# Designing a minibinder for an ABM domain protein

The chemical problem at this site was to cover a mixed surface. The target, an ABM domain-containing protein from Actinomycetota, presented nonpolar side chains on strands and helices, interspersed with charged groups and exposed backbone. An 85-residue minibinder had to bury the former without stranding the latter. All structures and outcomes here were computed, and none rests on a binding measurement.

Target sequence: MSRVMIRYKVKPDQLERNVELLNAFFEELNSVRPDGLRYAAFQLEDKVTFVHFVDAKNGPGSFARLETFQRYRSTIAERCEEPPATTMLHEVGSFGFD

Starting binder: DEDFESIFLIALLQPDKGTLKLMRKVVEEIASKSSASAAAEIRKKFSEYEKVLKASKDNDPESFEKVIDAADELYSAMKKALRSQ

The two are predicted to dock like this:
């Protein structure tokens, strides 16, 4: 199984825009329901740091073609004070992720 | 192995030189353990992926679509080769 963690920090004036883009992305994900995809995004307590966990069993294209993902992705560098950093994850255990 | 799939996710999200070097290493590891025809297909798909990625631009959705297409084809070829092990 493949899992990555993505961490980035947005500029304070881009916070609302980042959340709007993510909300649109998750709305489309919940409509399309790509097979074998698990995707969670979290806003940390400081409000400006975001962490995503992604597990894509059926390959990278299942979510990347979605219009809302491309909209989110196209300006992410401009929204960030600290750019996205992606880290490979090896599962040690999980519960409730059926 | 699970590592090759994670590398594809990382390359999609953050295609820097370090990620591409790691991806090349994994591609060659799988190809070297595959039949001659599977190895040729994997290497051809990786070459095409590198070409498309080099030509891609951050603010060009059409060029990003081509990167996704090439990544999907490479991913499928490698997954098929692993199942034939």
């Amino acid at each position: 199984m493949s899992r990555v963690m993505i961490r980035y920090k947005v500029k304070p004036d881009q916070l609302e825009r980042n959340v709007e883009l993510l909300n649109a992305f998750f709305e489309e994900l919940n409509s399309v329901r790509p097979d074998g995809l698990r995707y969670a995004a979290f806003q940390l307590e400081d409000k400006v740091t975001f962490v995503h966990f992604v597990d894509a069993k059926n390959g990278p294209g299942s979510f990347a073609r979605l219009e809302t993902f491309q909209r989110y992705r196209s300006t992410i560098a401009e929204r960030c004070e600290e750019p996205p950093a992606t880290t490979m994850l090896h599962e040690v255990g999980s519960f409730g992720f059926d | 192995d699970e590592d090759f799939e994670s590398i594809f996710l990382i390359a999609l999200l953050q295609p820097d030189k370090g990620t591409l070097k790691l991806m090349r290493k994994v591609v060659e590891e799988i190809a070297s353990k595959s039949s001659a025809s599977a190895a040729a297909e994997i290497r051809k798909k990786f070459s095409e992926y590198e070409k498309v990625l080099k030509a891609s631009k951050d603010n060009d959705p059409e060029s990003f679509e081509k990167v996704i297409d090439a990544a999907d084809e490479l991913y499928s070829a490698m997954k098929k080769a692993l199942r034939s092990q």

At the outset, the binder's first helix laid Leu9, Ile10, Leu12 and Leu13 against nonpolar target residues, while Glu65, Asp69 and Asp72 on its fourth helix paired with target Arg65. Each candidate was made from, and compared with, the best design so far, called the current lead.

## 1. L9R and D72S

After L9R and D72S, the predicted affinity was lower, and the starting design remained the lead. Binder Leu9 had nestled among target Val4, Val54, Pro60 and Phe63, and Asp72 had paired with target Arg65. The candidate could not be placed reliably, so its contacts were unknown. Burying arginine's charge was a plausible cost, although either substitution could have contributed.

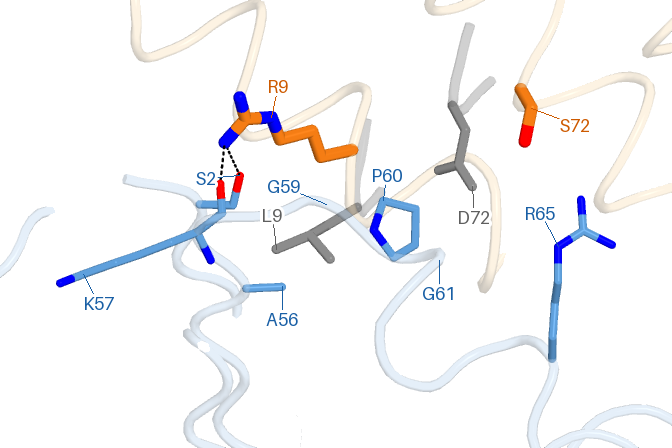
L9R and D72S near target Pro60, Gly61 and Arg65, with old side chains gray, new ones orange and target residues blue. Throughout, dashed lines are the polar contacts of just the one model drawn; the text counts only contacts that most of the models share.

## 2. L12I

With L12I, the modelled complex was about as stable as before, and the lead was unchanged. In the first helix, leucine had touched target Pro60 and Ala64, whereas isoleucine reached only Pro60. Small packing gains elsewhere may have compensated.

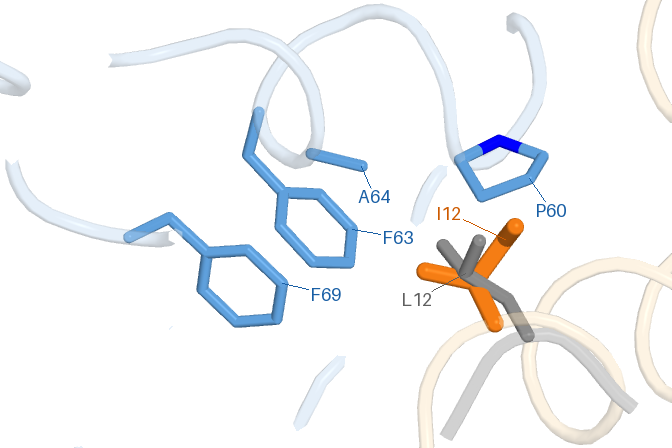
L12I with target Pro60, Phe63, Ala64 and Phe69.

## 3. L13W and S56F

Applied to the current lead, L13W and S56F were predicted to favor binding strongly, and both were carried forward. Binder Leu13 had contacted target Ile6 and Phe69. Tryptophan kept these and added Tyr39, Phe63 and Pro84, suggesting that its broad ring filled an underused hydrophobic pocket. Binder loop residue 56, previously without a lasting contact, only grazed target Arg73.

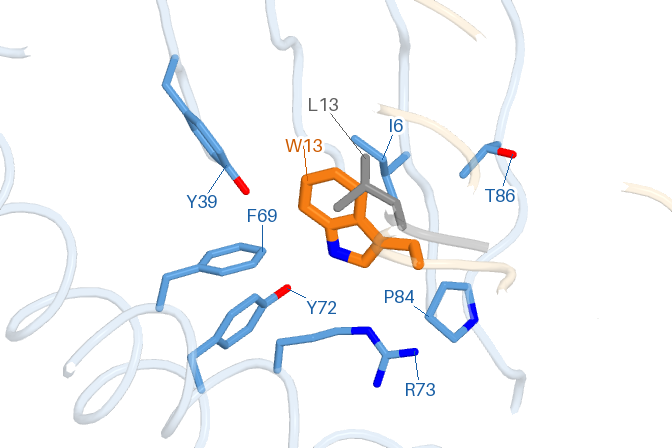
L13W among target Ile6, Tyr39, Phe69 and Pro84.

## 4. F56D

The computed verdict on F56D was probably no real difference in affinity, so Phe56 stayed. Aspartate gave up the faint contact with target Arg73. That the phenyl ring was dispensable pointed to Trp13 as the likely source of the preceding gain.

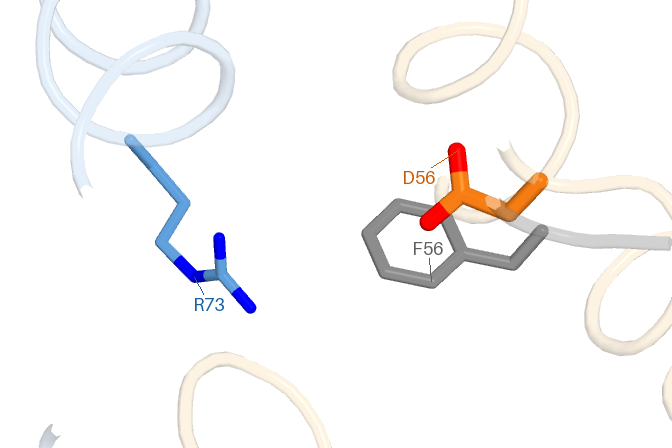
F56D with target Arg73.

## 5. E5A, Q14F, N59D and I68L

After E5A, Q14F, N59D and I68L, the predicted affinity was lower, and the candidate was dropped. Two binder loop positions lost hydrogen bonds: Phe14 lacked glutamine's bonds to target Thr86, and Asp59 lacked asparagine's to the backbone of target Ser74 and Glu78. Ala5 rested on target Ser2, while Leu68 kept target Ala64 and added Arg65. The lost polar bonds were likely causes, but no substitution was isolated.

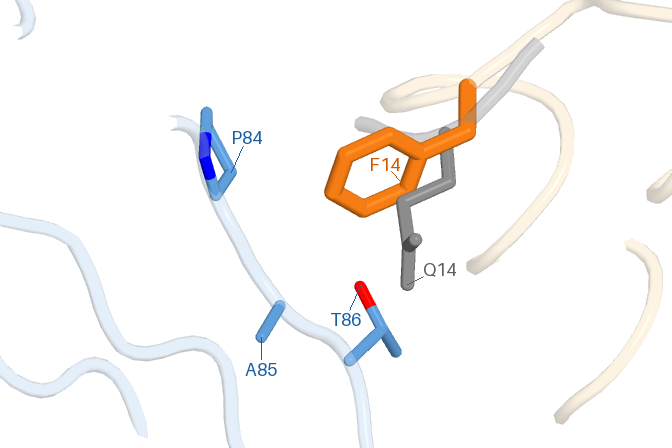
Q14F with target Pro84, Ala85 and Thr86.

## 6. D1T and L9A

With D1T and L9A, the complex was predicted to be much less stable, and neither was kept. Binder residue 1 made no lasting contact in either form. Leu9 had fitted against target Val4, Ala56, Pro60 and Phe63, but alanine merely brushed Val54. Its methyl group probably left a hydrophobic cavity unfilled.

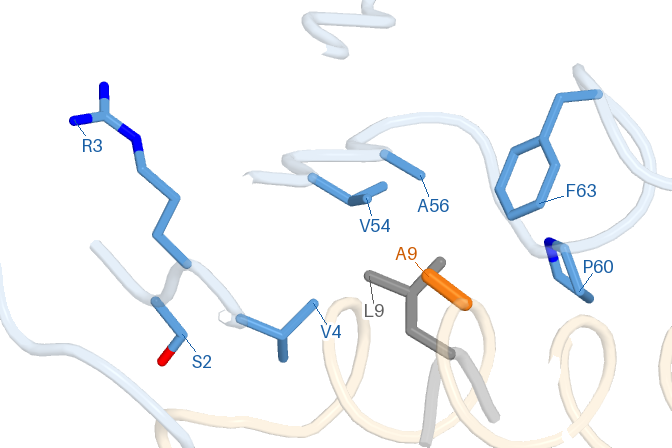
L9A with target Val4, Val54, Ala56, Pro60 and Phe63.

## 7. D69A

Applied to the current lead, D69A was roughly neutral for predicted binding and was not adopted. It reduced a salt bridge between the fourth helix and target Arg65 to a glancing contact. Exposed ion pairs often contribute little because water competes for both charges, which may have applied here.

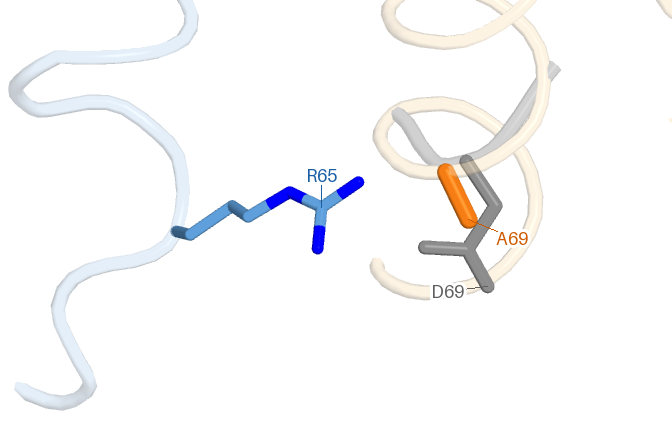
D69A with target Arg65.

## 8. F8W

The model's reading of F8W was probably a large loss in affinity, so Phe8 stayed. Both rings lay against target Pro60. Elsewhere, however, binder Asn59 and Tyr75 lost hydrogen bonds to the backbone of target Ser74 and Gly59, respectively. The larger ring may have shifted the first helix and disturbed the wider fit.

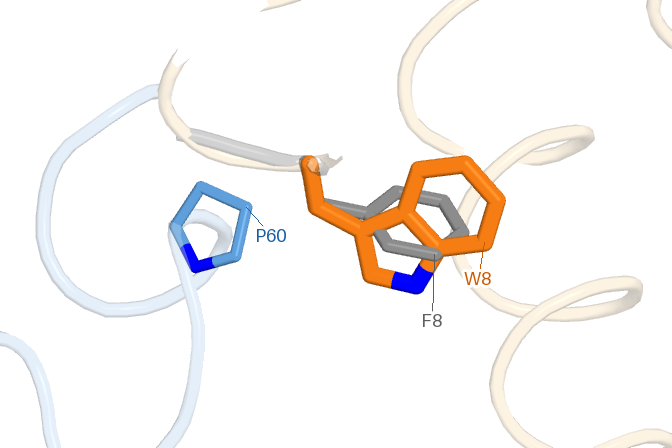
F8W with target Pro60.

## 9. N59D and D60N

After N59D and D60N, the predicted affinity was lower, and the lead stood. Binder Asn59 again lost its bonds to target Ser74 and Glu78, and residue 60 lost a faint contact with Ser74. Repulsion between Asp59 and target Glu78 would fit both candidates carrying N59D, although it was never tested alone.

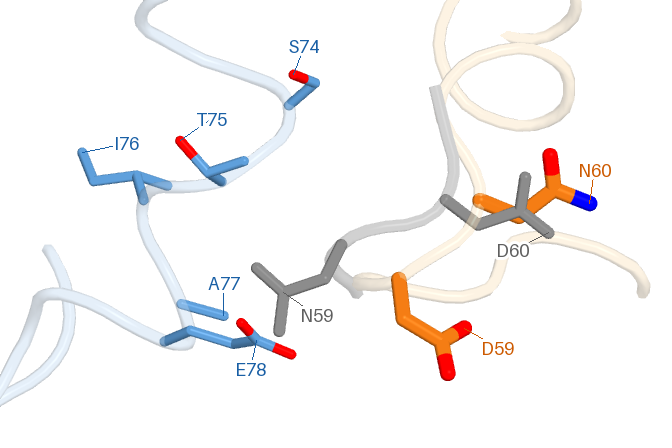
N59D and D60N beside the target segment from Ser74 to Glu78.

## 10. L9I

With L9I, the modelled complex was more stable, and this candidate became the current lead. Isoleucine kept target Val4, Ala56 and Phe63, released Pro60, and gained Val54 and Asp55. Binder Trp13 also acquired a hydrogen bond to target Tyr39 and contacts with Tyr72 and Ile76. Branching nearer the backbone apparently suited the target's strands and reseated the tryptophan.

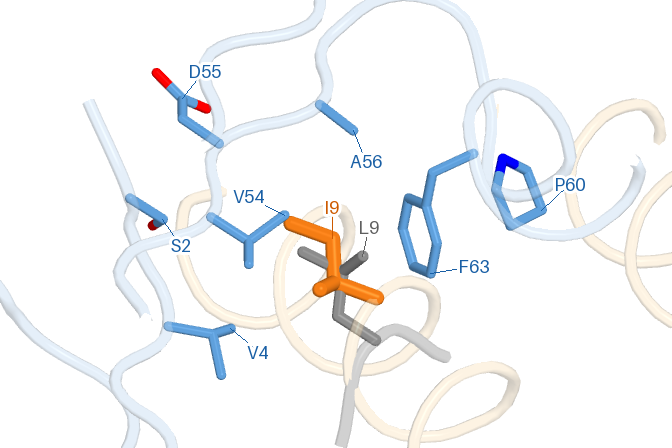
L9I with target Val4, Val54, Asp55, Ala56 and Phe63.

## 11. Q14L, E65Y, A71M and D72Y

Together, Q14L, E65Y, A71M and D72Y were predicted to disfavor binding strongly, and all were discarded. Binder Leu14 lost the hydrogen bonds to target Pro84 and Thr86. On the fourth helix, Tyr65 and Tyr72 traded hydrogen bonds and salt bridges for packing on target Gln70, Gly61 and Arg65, while Met71 leaned more firmly on target Pro60. Added bulk seemingly could not repay the lost polar contacts, though individual costs were unresolved.

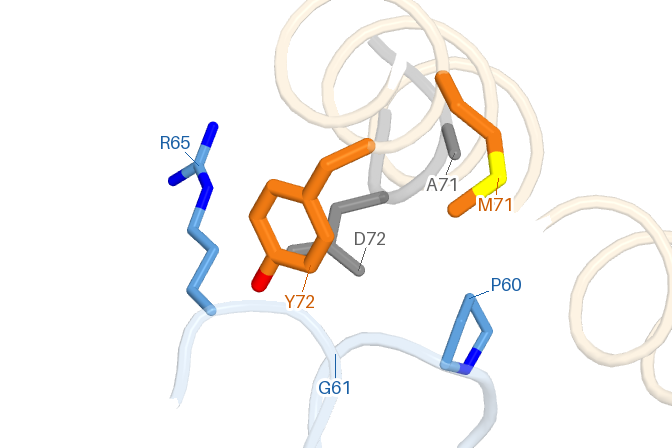
D72Y and A71M with target Pro60, Gly61 and Arg65.

## 12. P61L

The computed verdict on P61L was probably a loss in affinity, so proline stayed. Binder Pro61, in the fourth helix, had only skimmed target Gln70, whereas leucine pressed on Gln70 and Ser74. Yet binder Ile9 lost target Phe63, and Trp13 lost its bond to target Tyr39. A local gain may have unsettled the hydrophobic center.

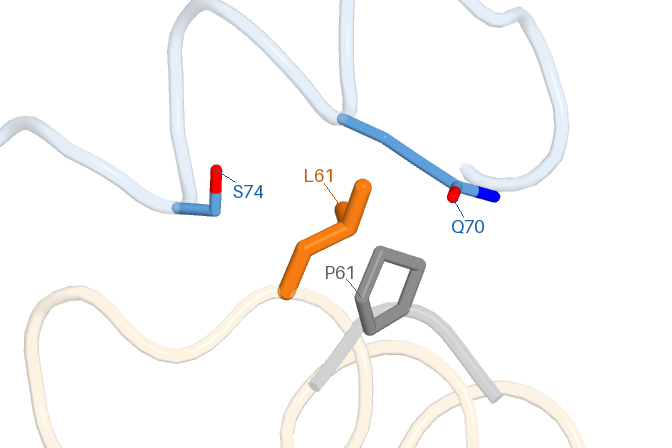
P61L with target Gln70 and Ser74.

## 13. E5N, S6A, L12I and E65K

After E5N, S6A, L12I and E65K, the predicted affinity was higher, and all four entered the lead. Binder residue 5 still grazed target Ala56 and Lys57, and residue 6 still touched target Met88. Ile12 added target Phe63 and Phe69 to leucine's Pro60 and Ala64. Lys65 gave up a salt bridge to target Arg65 and a hydrogen bond to Gln70. Better packing was a possible explanation, but L12I alone had been neutral earlier, so the credit belonged to the combination.

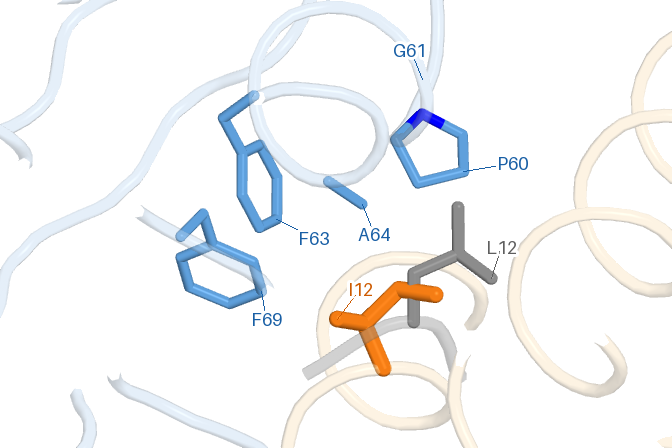
L12I with target Pro60, Gly61, Phe63, Ala64 and Phe69.

## 14. Q14E

With Q14E, the complex was predicted to be about as stable as before, and glutamine stayed. Glutamate preserved the hydrogen bonds to the side chain and backbone of target Thr86 and added contact with Pro84. Shape and hydrogen bonding seemed to matter more here than charge.

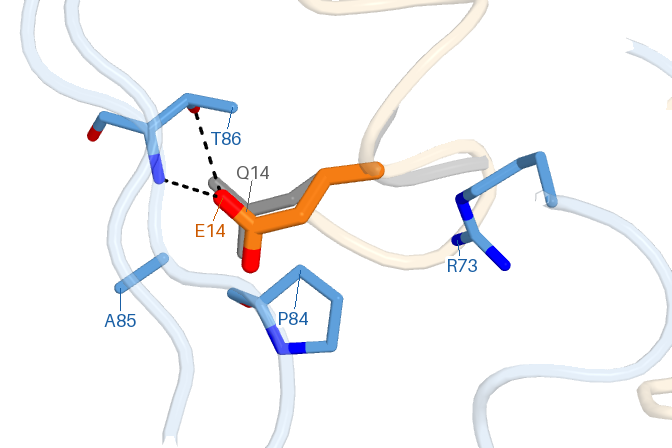
Q14E with target Pro84, Ala85 and Thr86.

## 15. Y75K

Applied to the current lead, Y75K strongly disfavored predicted binding and was rejected. From the fourth helix, tyrosine had covered target Asn58, Gly59 and Pro60 and hydrogen-bonded to the Gly59 backbone. Lysine offered only a bond to the Asn58 backbone. A flexible chain apparently could not replace a flat ring with a polar tip.

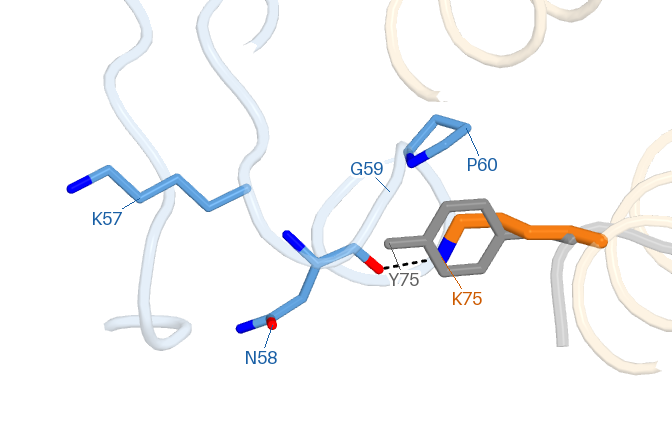
Y75K with target Lys57, Asn58, Gly59 and Pro60.

## 16. D72E

The model's reading of D72E was probably no real change in affinity, so Asp72 stayed. The longer acid exchanged a salt bridge with target Arg65 for a hydrogen bond to the target's Gly61 backbone, apparently an even trade.

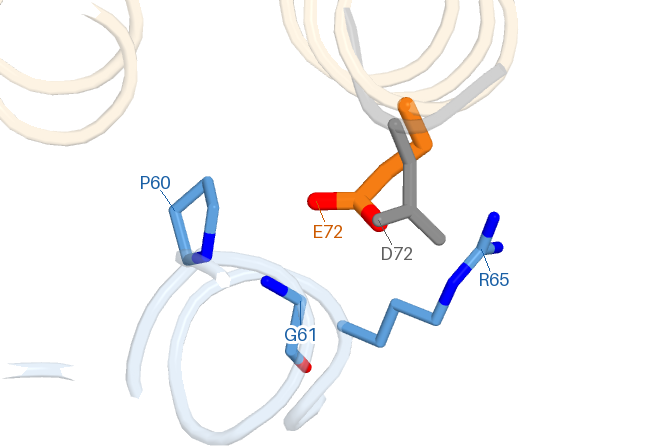
D72E with target Pro60, Gly61 and Arg65.

## 17. I68V

After I68V, the predicted affinity was higher, giving a new lead. Isoleucine had touched target Ala64 and Gln70, whereas valine touched Ala64 and Arg65. Binder Ile12 and Asn59 gained hydrogen bonds to target Arg73 and Glu78, respectively. Removing one carbon may have let the fourth helix settle more comfortably.

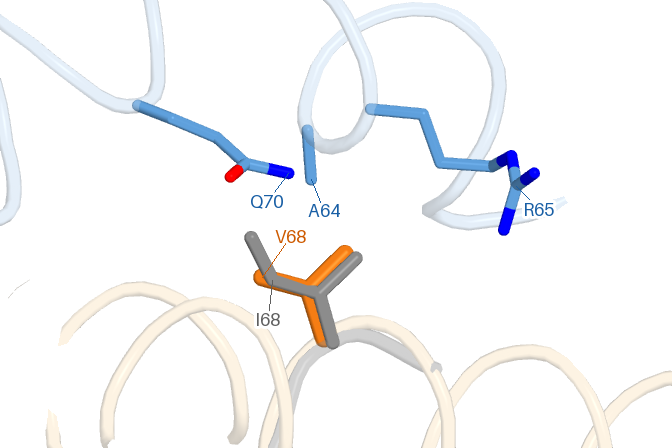
I68V with target Ala64, Arg65 and Gln70.

## 18. Q14E

With Q14E in the Val68 background, the modelled complex was about as stable as before, and the lead stood. Glutamate again kept the bonds to target Thr86, supporting the view that either side chain could serve in this loop.

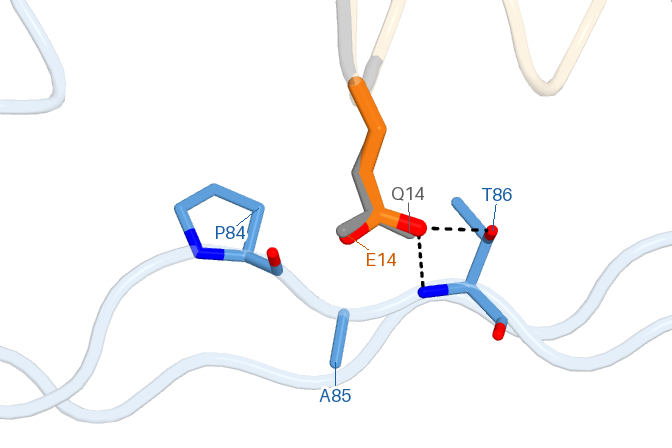
Q14E with target Pro84, Ala85 and Thr86.

## 19. D58E

Applied to the current lead, D58E was essentially neutral for predicted binding and was not retained. The longer loop side chain kept contact with target Ala77 and formed a salt bridge with Arg73. Binder Ile12 lost its backbone bond to that arginine, perhaps cancelling the benefit.

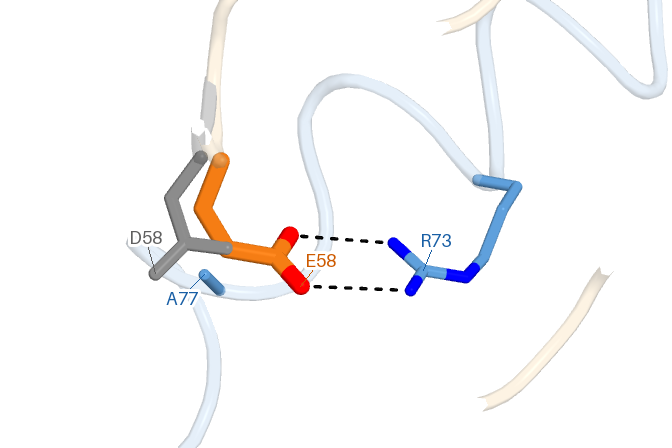
D58E with target Arg73 and Ala77.

## The resulting design

Candidate 17 was the best overall, carrying E5N, S6A, L9I, L12I, L13W, S56F, E65K and I68V. Its interface was modelled with confidence, and it was predicted to bind far better than the starting design.

Final binder: DEDFNAIFIIAIWQPDKGTLKLMRKVVEEIASKSSASAAAEIRKKFSEYEKVLKAFKDNDPESFKKVVDAADELYSAMKKALRSQ

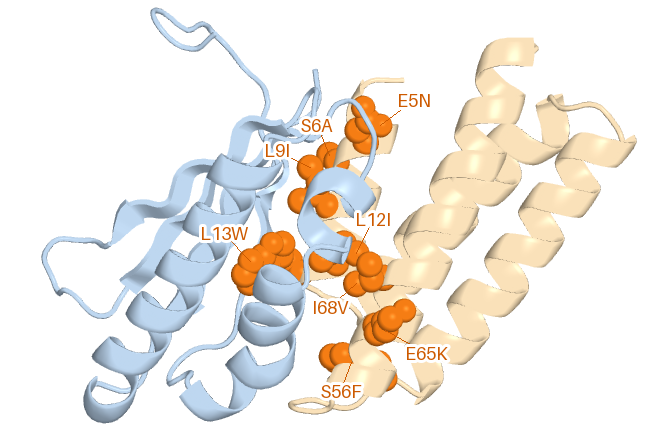
The final complex, with the target pale blue, the binder pale orange and side chains that differ from the start as orange spheres.

## What this target wanted from a binder

The predictions favored a closely fitted hydrophobic center on the first helix. Binder position 13 suited tryptophan, which reached target Ile6, Phe69, Tyr72 and Ile76 and bonded to Tyr39. Position 9 preferred isoleucine against the target's strands, position 12 accepted leucine or isoleucine, and position 8 preferred phenylalanine to tryptophan.

Around that center, the predictions favored binder Tyr75 over the target's Asn58 to Pro60 segment, a compact valine at 68, glutamine or glutamate at 14 facing target Thr86, and probably asparagine at 59 beside target Glu78. Individual salt bridges to target Arg65 or Arg73 appeared to matter little.

The predictions argued against tryptophan at binder position 8, leucine at 61 and lysine at 75. On the weaker evidence of combined substitutions, they also discouraged a tiny or charged residue at 9, a nonpolar one at 14 and aspartate at 59.